# Antibody recognition of the sulfur carrier protein ThiS: effects of single-residue swaps

## Target and starting design

The target was the bacterial sulfur carrier protein ThiS, a small protein that carries sulfur for thiamin biosynthesis. The sequence used may be one domain of it.

Target sequence: MSSPERITVDVNGRPVEVPPGAPVPDVLHAAGIPADRKGIAVALDGAVVPRSQWAETQVDPGAVLEVVTATQGG

The binder was an antibody Fv, a heavy variable domain paired with a light one.

Starting design: VH: EVQLVESGGGLVQPGRSLRLSCAASGFILSGSVMHWVRQAPGKGLEWVSGIVVRFSLTDYADSVKGRFTISRDNAKNSLYLQMNSLRAEDTALYYCAKLTEGPDPDDVFLEYWGQGTLVTVSS VL: DIQMTQSPSSLSASVGDRVTITCRASQSFDDDVNWFQHKPGKAPKLLIYGTSNLQSGVPSRFSGSGSGTDFTLTISSLQPEDFATYYCQQEEDLLHYTFGQGTKLEIK

The predicted pose of the binder on its target:
Amino acid sequence: MSSPERITVDVNGRPVEVPPGAPVPDVLHAAGIPADRKGIAVALDGAVVPRSQWAETQVDPGAVLEVVTATQGG
Amino acid sequence: EVQLVESGGGLVQPGRSLRLSCAASGFILSGSVMHWVRQAPGKGLEWVSGIVVRFSLTDYADSVKGRFTISRDNAKNSLYLQMNSLRAEDTALYYCAKLTEGPDPDDVFLEYWGQGTLVTVSS
Amino acid sequence: DIQMTQSPSSLSASVGDRVTITCRASQSFDDDVNWFQHKPGKAPKLLIYGTSNLQSGVPSRFSGSGSGTDFTLTISSLQPEDFATYYCQQEEDLLHYTFGQGTKLEIK
């Protein structure tokens, strides 16, 4: 039985395509954000996901991921 | 010169509420990442809560989640911690702290701290 | 959450000694550790950020190292003003910090 097609999630307002059940690091990578990037915070559907939980946190279709930095570009 | 001054601590009975304030000067609070850290008598430092102020993005330690709320008033350049349903184990010196980026933006650390305000939860 | 366990919990040493305090994370990952000095009645003071970077104004006798799960703070020649409690702190993200339980350093 093959997996369904990719799902779409929103990362900082941009659509990103990932496999179903992708964990947060894979979603960040697909969005061009290094998963080892420090000094950031990640919220999934409005709730903060601590870095220690990223690898265990999977996204659903239509999920909204917000990635912010301390300065956020000034 | 960044300065943080906490206030609002005191003696309060279990089950009651208290609001702590942190008056900030020397920087604009609305562009900052701010934290509350506490130290119970004879214990170590414990992170309590943080906020990315620009986005109102907040998080809490498990020990206080659902009881404490971090907030701010940008016009007063002030940070708050609303503490509801207080317990004896919430007795601590509460510090307000400001996060700073180092020379490498990936290096973040709590560089500036206030003097702390003491909360005692006792009958 | 990641747990940070410091060793030893307390330590007695003499002025001039070399002191090493360790901090072990419950999970392996590529995070850095910050180190703080805390004296009674004072705010905590940052010593080391990003595992090995000495904060401005901190004496060069302090140094940090480590990777993975094991991190160390070293004081190369202990001075009277160094008697304090030392905390490691995992540099996780902007909103979630975990401190070690502390290491109390006392004069022998």
């Amino acid at each position: 039985m093959s997996s369904p097609e990719r799902i779409t999630v929103d990362v900082n307002g941009r659509p990103v395509e990932v496999p179903p059940g992708a964990p947060v690091p894979d979603v960040l990578h697909a969005a061009g954000i290094p998963a080892d990037r420090k000094g950031i915070a990640v919220a999934l559907d409005g709730a903060v996901v601590p870095r220690s939980q990223w690898a265990e946190t999977q996204v659903d279709p239509g999920a909204v991921l917000e990635v912010v930095t301390a300065t956020q570009g000034g | 010169e960044v300065q943080l001054v906490e206030s609002g601590g005191g003696l309060v009975q279990p089950g009651r509420s208290l609001r702590l304030s942190c008056a900030a000067s020397g920087f604009i609070l609305s562009g900052s990442v701010m934290h509350w850290v506490r130290q119970a008598p004879g214990k170590g430092l414990e992170w309590v809560s943080g906020i990315v102020v620009r986005f109102s993005l907040t998080d809490y330690a498990d020990s206080v989640k659902g009881r404490f709320t971090i907030s701010r008033d940008n016009a007063k350049n002030s940070l708050y911690l609303q503490m509801n349903s207080l317990r004896a184990e919430d007795t601590a010196l509460y510090y307000c702290a400001k996060l700073t980026e180092g020379p490498d933006p990936d290096d973040v650390f709590l560089e500036y701290w206030g003097q702390g305000t003491l909360v005692t939860v006792s009958s | 959450d990641i747990q940070m366990t410091q060793s030893p919990s307390s330590l007695s040493a003499s002025v001039g000694d070399r002191v090493t305090i360790t901090c072990r994370a419950s999970q392996s990952f590529d995070d850095d550790v910050n180190w703080f000095q805390h004296k009674p009645g004072k705010a905590p003071k940052l010593l080391i950020y990003g595992t090995s970077n000495l904060q401005s104004g901190v004496p060069s006798r302090f140094s940090g190292s480590g990777s993975g799960t094991d991190f160390t703070l070293t004081i190369s020649s202990l001075q009277p003003e160094d008697f304090a409690t030392y905390y490691c702190q995992q540099e996780e993200d902007l909103l979630h910090y975990t401190f070690g339980q502390g290491t109390k350093l006392e004069i022998k």

Binder residues carry the prefix H: (heavy chain) or L: (light chain), and residues without a prefix belong to the target. Antibody numbering is sequential along each chain. No antibody described here was made or tested: the structures and the binding outcomes alike are computed predictions.

The site combined a nonpolar surface with charged edges. Strand residues I40, A41, A43 and V68, with V48 and A70 from neighbouring loops, formed the greasy part. R37 and K38 supplied positive charge on one side, while P50, R51 and S52 formed another edge.

In the starting model, L:L94 lay against G39, I40, A41, V68, T69 and A70, and its backbone hydrogen-bonded with that of I40. L:L95 contacted A41 and V48. H:V52 and H:F55 met V68, and H:L57 met A43 and V48. Acidic residues addressed the charged edges: H:D106 paired with R37, L:D32 with K38, and L:E92 and L:D93 hydrogen-bonded around R51 and S52.

Each round changed one residue of the incumbent, the best design so far. A variant replaced the incumbent only if it was predicted to bind better.

## Round 1: L:L94D

The swap replaced leucine with aspartate at L:94 in CDR-L3, the light-chain residue with the broadest contact to the target. L:L94 covered the stretch from G39 to A41 together with V68, T69 and A70.

Binding to the target was examined for the L:L94D variant, and the predicted result was a large loss relative to the incumbent, which was retained. The model gave no trustworthy placement for L:D94, so its contacts cannot be described. A likely reason is that a charged side chain suits this mostly nonpolar surface poorly.

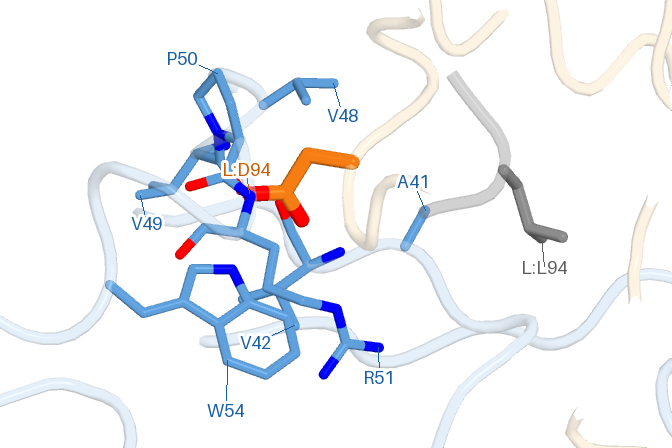
Close-up of L:L94D laid onto the earlier design's pose, with the old side chain gray, the new one orange and target residues, including A41, V48, V49 and P50, blue. These views use one predicted model apiece and draw its polar contacts as dashes; the text follows the consensus of the predictions, so the two can differ.

## Round 2: H:F55W

H:F55, in CDR-H2, rested against V68. The swap exchanged one aromatic side chain for a larger one.

The H:F55W change was predicted to be neutral for binding, and the incumbent was kept. H:W55 still met V68. The parity probably reflects the retention of a large aromatic group beside this valine.

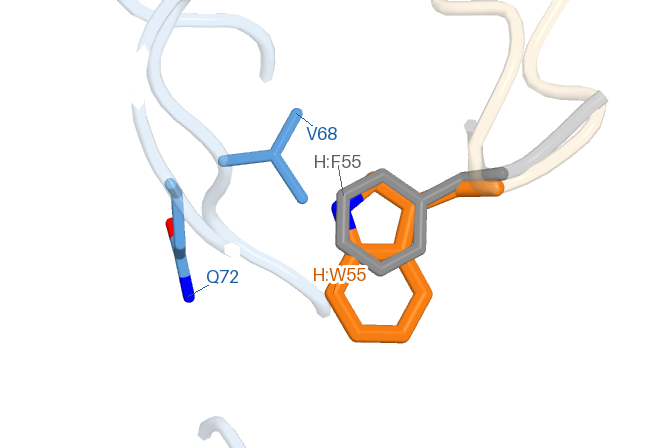
Close-up of H:F55W with target residues V68 and Q72.

## Round 3: H:V52I

H:V52, also in CDR-H2, touched V68 as well. The swap to isoleucine lengthened the side chain while keeping it nonpolar.

With H:V52I applied, contact with the target was expected to persist at about the same strength, so the incumbent remained in place. H:I52 kept the V68 contact. Elsewhere, the model no longer showed H:V33 against A70, H:L57 against V48, or the backbone hydrogen bond between L:L94 and I40. The contacts do not explain why these losses carried no predicted cost.

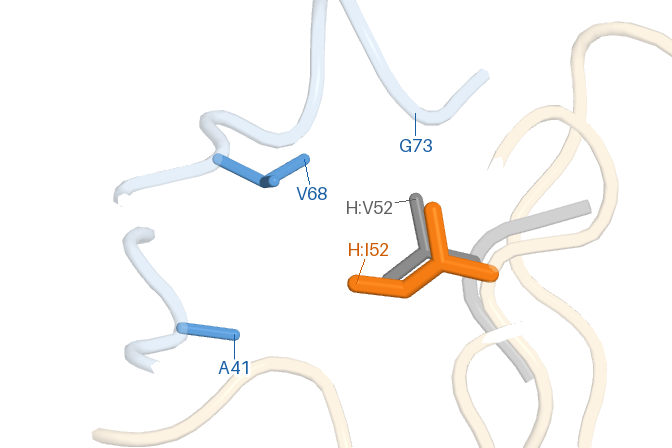
Close-up of H:V52I with target residues A41, V68 and G73.

## Round 4: L:L95R

L:L95 sat beside L:L94 in CDR-L3 and contacted A41 and V48, both nonpolar. The swap introduced a long, positively charged arginine.

In this model, L:L95R appeared to leave the binder worse at binding the target, and the incumbent was not replaced. The position of L:R95 could not be predicted reliably. Charge placed against a nonpolar surface is the probable problem.

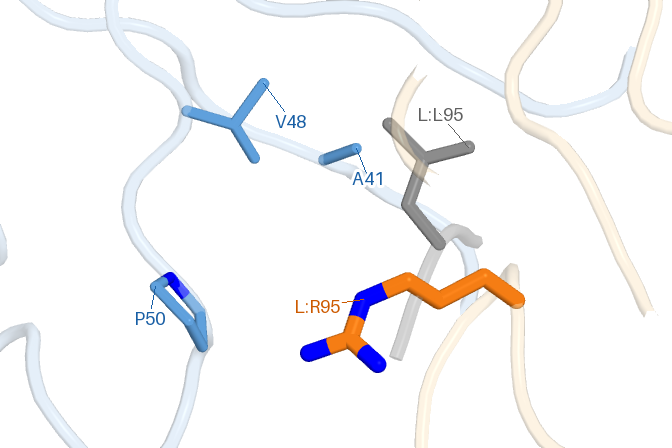
Close-up of L:L95R with target residues A41, V48 and P50.

## Round 5: L:L94I

This swap returned to L:94, where leucine still covered G39, I40, A41, V68, T69 and A70 and shared a backbone hydrogen bond with I40. Isoleucine has the same atoms as leucine but branches closer to the backbone.

The L:L94I variant, set against the incumbent, was predicted to be a stronger binder of the target, and it became the new incumbent. L:I94 kept the backbone hydrogen bond and all the listed side-chain contacts except A70. Contacts from H:D59 to V48 and from L:H96 to P50 also disappeared. The contact list shows only losses, so it does not account for the gain.

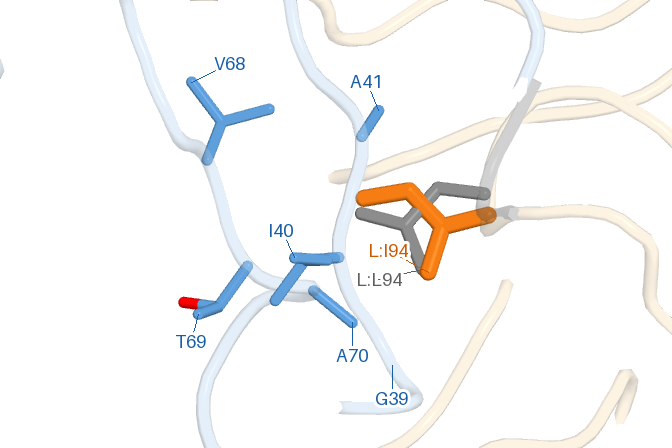
Close-up of L:L94I with target residues G39, I40, A41, V68, T69 and A70.

## Round 6: L:D93L

L:D93, next to the newly installed isoleucine, used its side chain to hydrogen-bond to the backbone of R51. The swap put a nonpolar leucine there.

With L:D93L, the binder was predicted to hold the target less firmly, and the incumbent stayed. L:L93 lay against R51 but could not replace the side-chain hydrogen bond, a plausible source of the loss. Other contacts shifted too. H:R54 gained a hydrogen bond to the backbone of Q72, and H:D59 met V48. L:E92 lost its hydrogen bond to the backbone of S52, while L:I94 lost its backbone bond with I40 and its contact with V68.

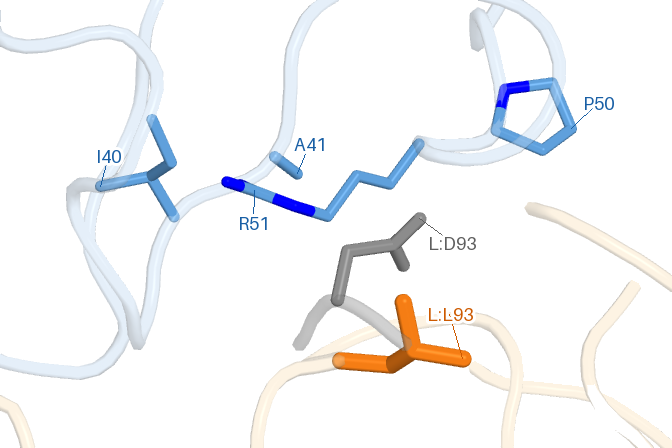
Close-up of L:D93L with target residues I40, A41, P50 and R51.

## Round 7: H:L57K

In the incumbent, H:L57 of CDR-H2 contacted A43 and V68. The swap replaced this nonpolar side chain with a positively charged lysine.

Binding to the target was examined for the H:L57K variant, and the predicted result was a large gain over the incumbent. The lysine was carried forward. H:K57 kept its contact with A43 and formed a salt bridge with E66, an acidic strand residue that the leucine had not engaged. This pairing of opposite charges is the likeliest reason for the improvement. On the light chain, the backbone of L:D30 gained a hydrogen bond to K38, L:D93 came against R51, and L:I94 exchanged its V68 contact for one with A70.

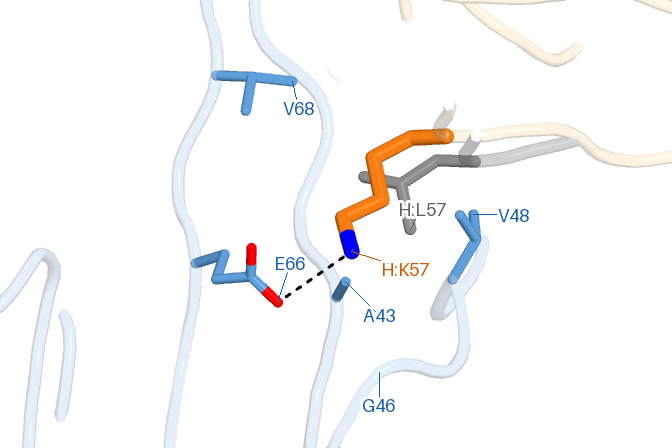
Close-up of H:L57K with target residues A43, G46, V48, E66 and V68.

## Round 8: H:F55I

H:F55 was revisited in the new background, where it still contacted V68. This swap kept the side chain nonpolar but removed its aromatic ring.

The H:F55I change was predicted to hurt binding badly, so the incumbent was unchanged. H:I55 still reached V68, which means that this contact alone cannot explain the drop. Since tryptophan had been tolerated here, the loss of aromatic bulk is a reasonable inference. The light chain also lost contacts from L:D93 to R51 and from L:H96 to P50, although the backbone of L:E92 gained a hydrogen bond to R51.

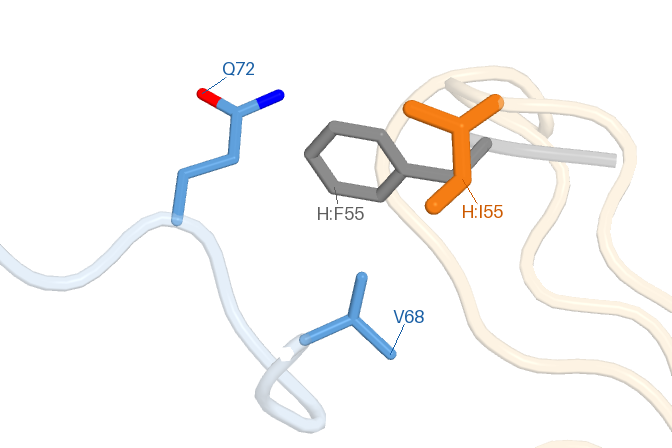
Close-up of H:F55I with target residues V68 and Q72.

## Round 9: H:K57R

H:K57 contacted A43 and formed the salt bridge with E66. Arginine preserved the positive charge on a bulkier side chain.

With H:K57R applied, contact with the target was expected to weaken, and the incumbent kept lysine. H:R57 retained the salt bridge with E66 but touched V48 instead of A43. Charge alone therefore does not explain the result; the larger arginine may simply fit less well.

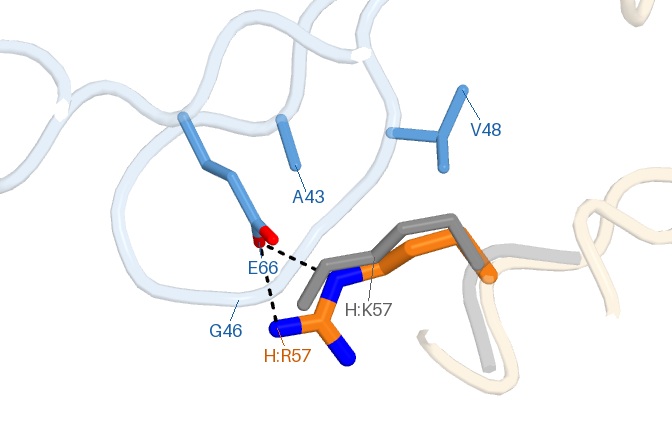
Close-up of H:K57R with target residues A43, G46, V48 and E66.

## Round 10: H:E101A

H:E101, in CDR-H3, lay against T71. The swap cut this acidic side chain back to a single methyl group.

In this model, H:E101A appeared to leave the binder much worse at binding the target, and the incumbent survived. H:A101 contacted A70 rather than T71. The variant also lost the hydrogen bond from the L:D30 backbone to K38, as well as L:E92's contact with P50 and its side-chain hydrogen bond to the backbone of R51. Losing both size and charge at H:101 probably contributed, but the contacts do not separate the two.

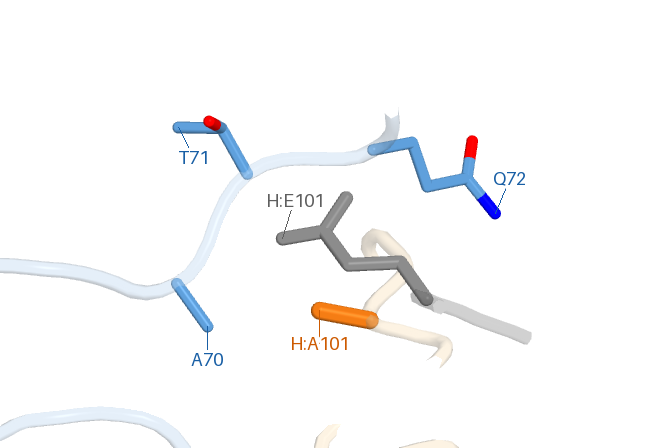
Close-up of H:E101A with target residues A70, T71 and Q72.

## Round 11: L:F29Q

L:F29, in CDR-L1, rested against R51 and S52. The swap replaced its aromatic ring with a polar amide side chain.

The L:F29Q variant, set against the incumbent, was predicted to be a weaker binder of the target and was not adopted. L:Q29 made no lasting contact with the target, so the lost aromatic packing is the likely cause. A new hydrogen bond from the L:E92 backbone to R51 did not offset it.

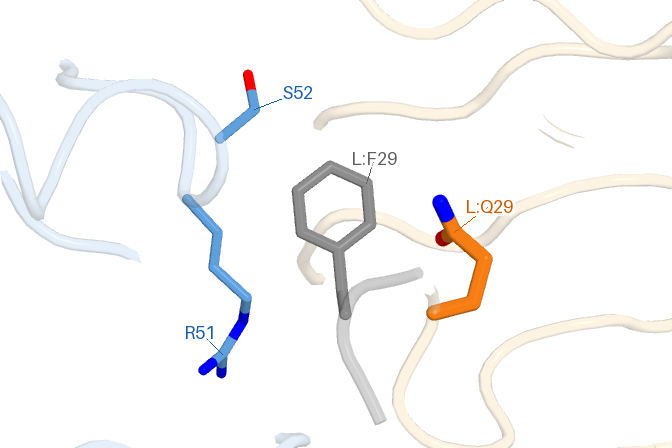
Close-up of L:F29Q with target residues R51 and S52.

## Round 12: L:D30N

The neighbouring L:D30 contacted the target through its backbone, which hydrogen-bonded to K38. Asparagine is close to aspartate in size but carries no charge.

With L:D30N, the binder was predicted to hold the target more firmly, and this variant became the incumbent. The side chain of L:N30 hydrogen-bonded to the backbone of D36 and lay against that residue. Removing a negative charge close to acidic D36 probably helped. In the heavy chain, H:D107 gained a salt bridge with K38, and H:V108 gained contact with A70.

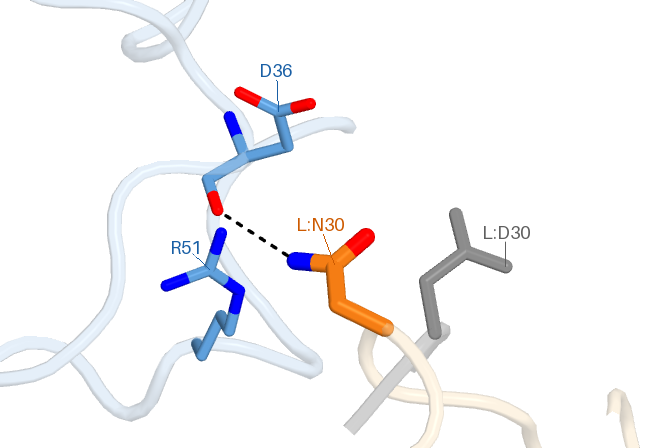
Close-up of L:D30N with target residues D36 and R51.

## Round 13: H:G31H

H:G31, in CDR-H1, made only marginal contact with A70 and Q72. The swap added a sizeable ring where there had been no side chain.

Binding to the target was examined for the H:G31H variant, and the predicted result was parity with the incumbent, which was retained. H:H31 grazed A70 and no longer reached Q72, while H:V108 lost its contact with A70. The swap probably mattered little because this position hardly engaged the target either way.

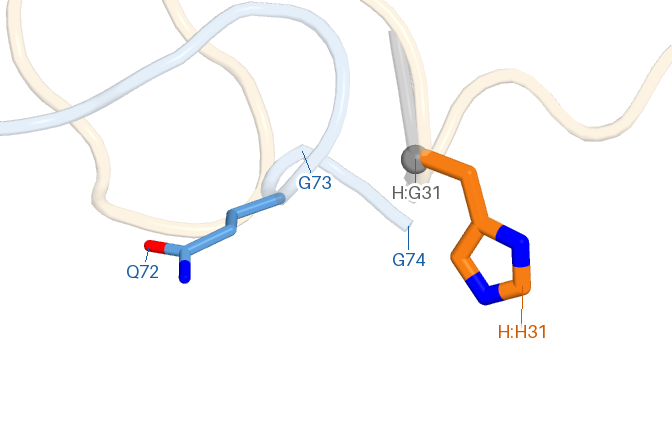
Close-up of H:G31H with target residues Q72, G73 and G74.

## Round 14: L:E91I

L:E91, in CDR-L3, came only marginally close to G39. The swap replaced its acidic side chain with a nonpolar one.

The L:E91I change was predicted to hurt binding, and the incumbent kept glutamate. L:I91 had no stable contact with the target. H:D107 lost its salt bridge with K38, L:N30 its hydrogen bond to the D36 backbone, and H:V108 its contact with A70. In partial exchange, H:E101 met A70, and H:D106 contacted R37 and hydrogen-bonded to the backbone of K38. The direct contact was too slight to explain the loss, which may instead reflect these changes elsewhere.

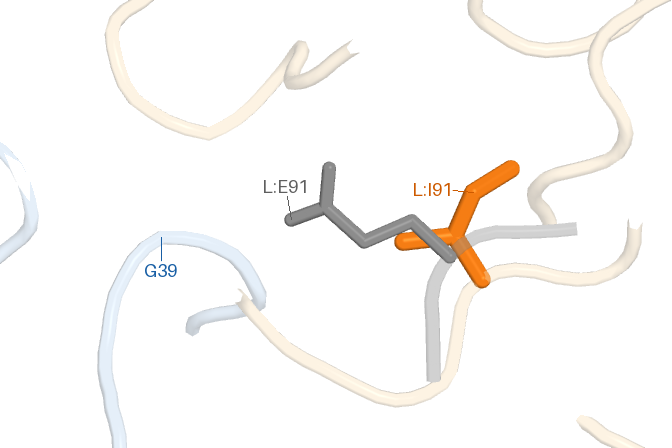
Close-up of L:E91I with target residue G39.

## Round 15: L:L95T

L:L95 still contacted A41 and V48. Threonine offered a smaller, more polar side chain without a charge.

With L:L95T applied, contact with the target was expected to weaken greatly, and the incumbent stood. The model could not place L:T95 dependably. As with arginine at this position, the likely fault was the loss of a fully nonpolar side chain facing A41 and V48.

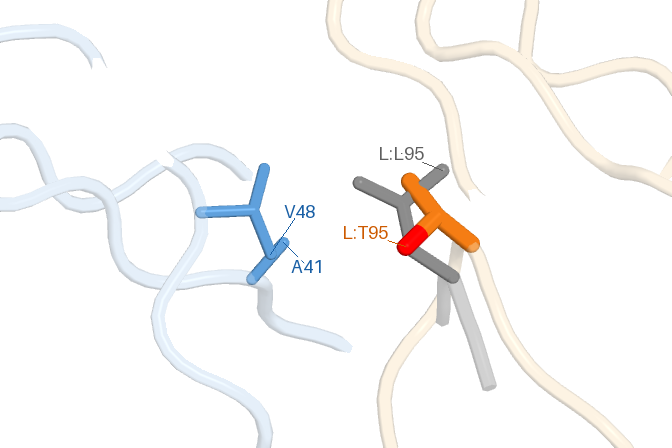
Close-up of L:L95T with target residues A41 and V48.

## Round 16: H:D106G

H:D106, in CDR-H3, formed a salt bridge with R37 and lay against K38. Glycine removed the side chain altogether.

In this model, H:D106G appeared to leave the binder no better or worse at binding the target, and the incumbent was retained. H:G106 came only lightly near K38 and G39, and H:V108 lost its contact with A70. The contacts do not explain why losing a salt bridge had so little predicted effect.

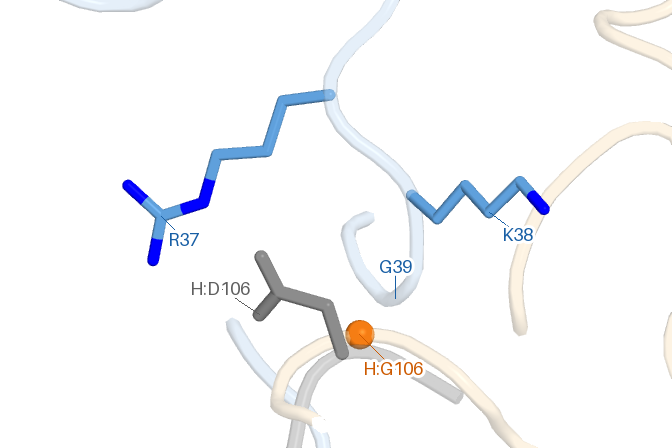
Close-up of H:D106G with target residues R37, K38 and G39.

## Overall best design

The best design was the L:D30N variant, which combined L:L94I, H:L57K and L:D30N. It was predicted to bind far better than the starting design, and its interface was modelled with confidence.

Final design: VH: EVQLVESGGGLVQPGRSLRLSCAASGFILSGSVMHWVRQAPGKGLEWVSGIVVRFSKTDYADSVKGRFTISRDNAKNSLYLQMNSLRAEDTALYYCAKLTEGPDPDDVFLEYWGQGTLVTVSS VL: DIQMTQSPSSLSASVGDRVTITCRASQSFNDDVNWFQHKPGKAPKLLIYGTSNLQSGVPSRFSGSGSGTDFTLTISSLQPEDFATYYCQQEEDILHYTFGQGTKLEIK

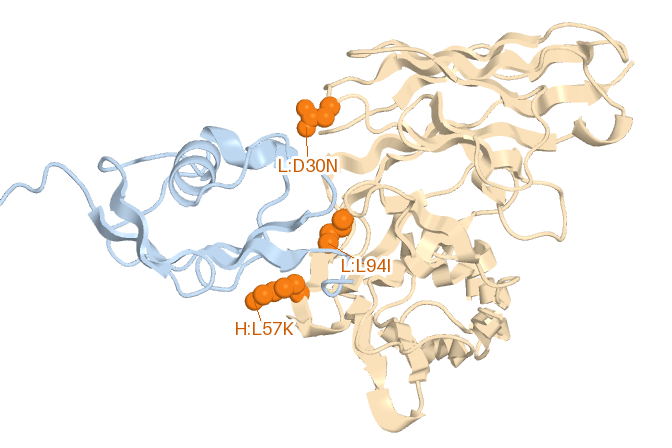
The whole final complex, with the target pale blue, the binder pale orange and the side chains that differ from the start shown as orange spheres.

## What this target wants from a binder

The predictions favor a nonpolar light-chain centre. At L:94, isoleucine was preferred to leucine, and aspartate was strongly disfavored. At L:95, leucine facing A41 and V48 outperformed both arginine and threonine. Charge should be kept out of this centre, and at L:95 even a small polar side chain looked costly.

On the heavy chain, H:55 favors a large aromatic residue near V68, since phenylalanine and tryptophan were equivalent and isoleucine was much worse. H:52 accepts valine or isoleucine. H:57 favors lysine, which can pair with E66 while touching A43. Arginine kept the salt bridge but was still predicted to be weaker, so the fit of the side chain seems to matter as well as its charge.

Around R51 and S52, the predictions favor aspartate at L:93 and phenylalanine at L:29. Near D36, uncharged asparagine was preferred to aspartate at L:30. Glutamate is worth keeping at H:101 and L:91, though the contacts leave its role uncertain at both.

Not every visible contact carried weight. H:106 tolerated the loss of its salt bridge with R37, and H:31 tolerated added bulk without benefit. Other residues at the interface, including L:E92, L:D32 and H:D107, were never changed, so their own importance remains open.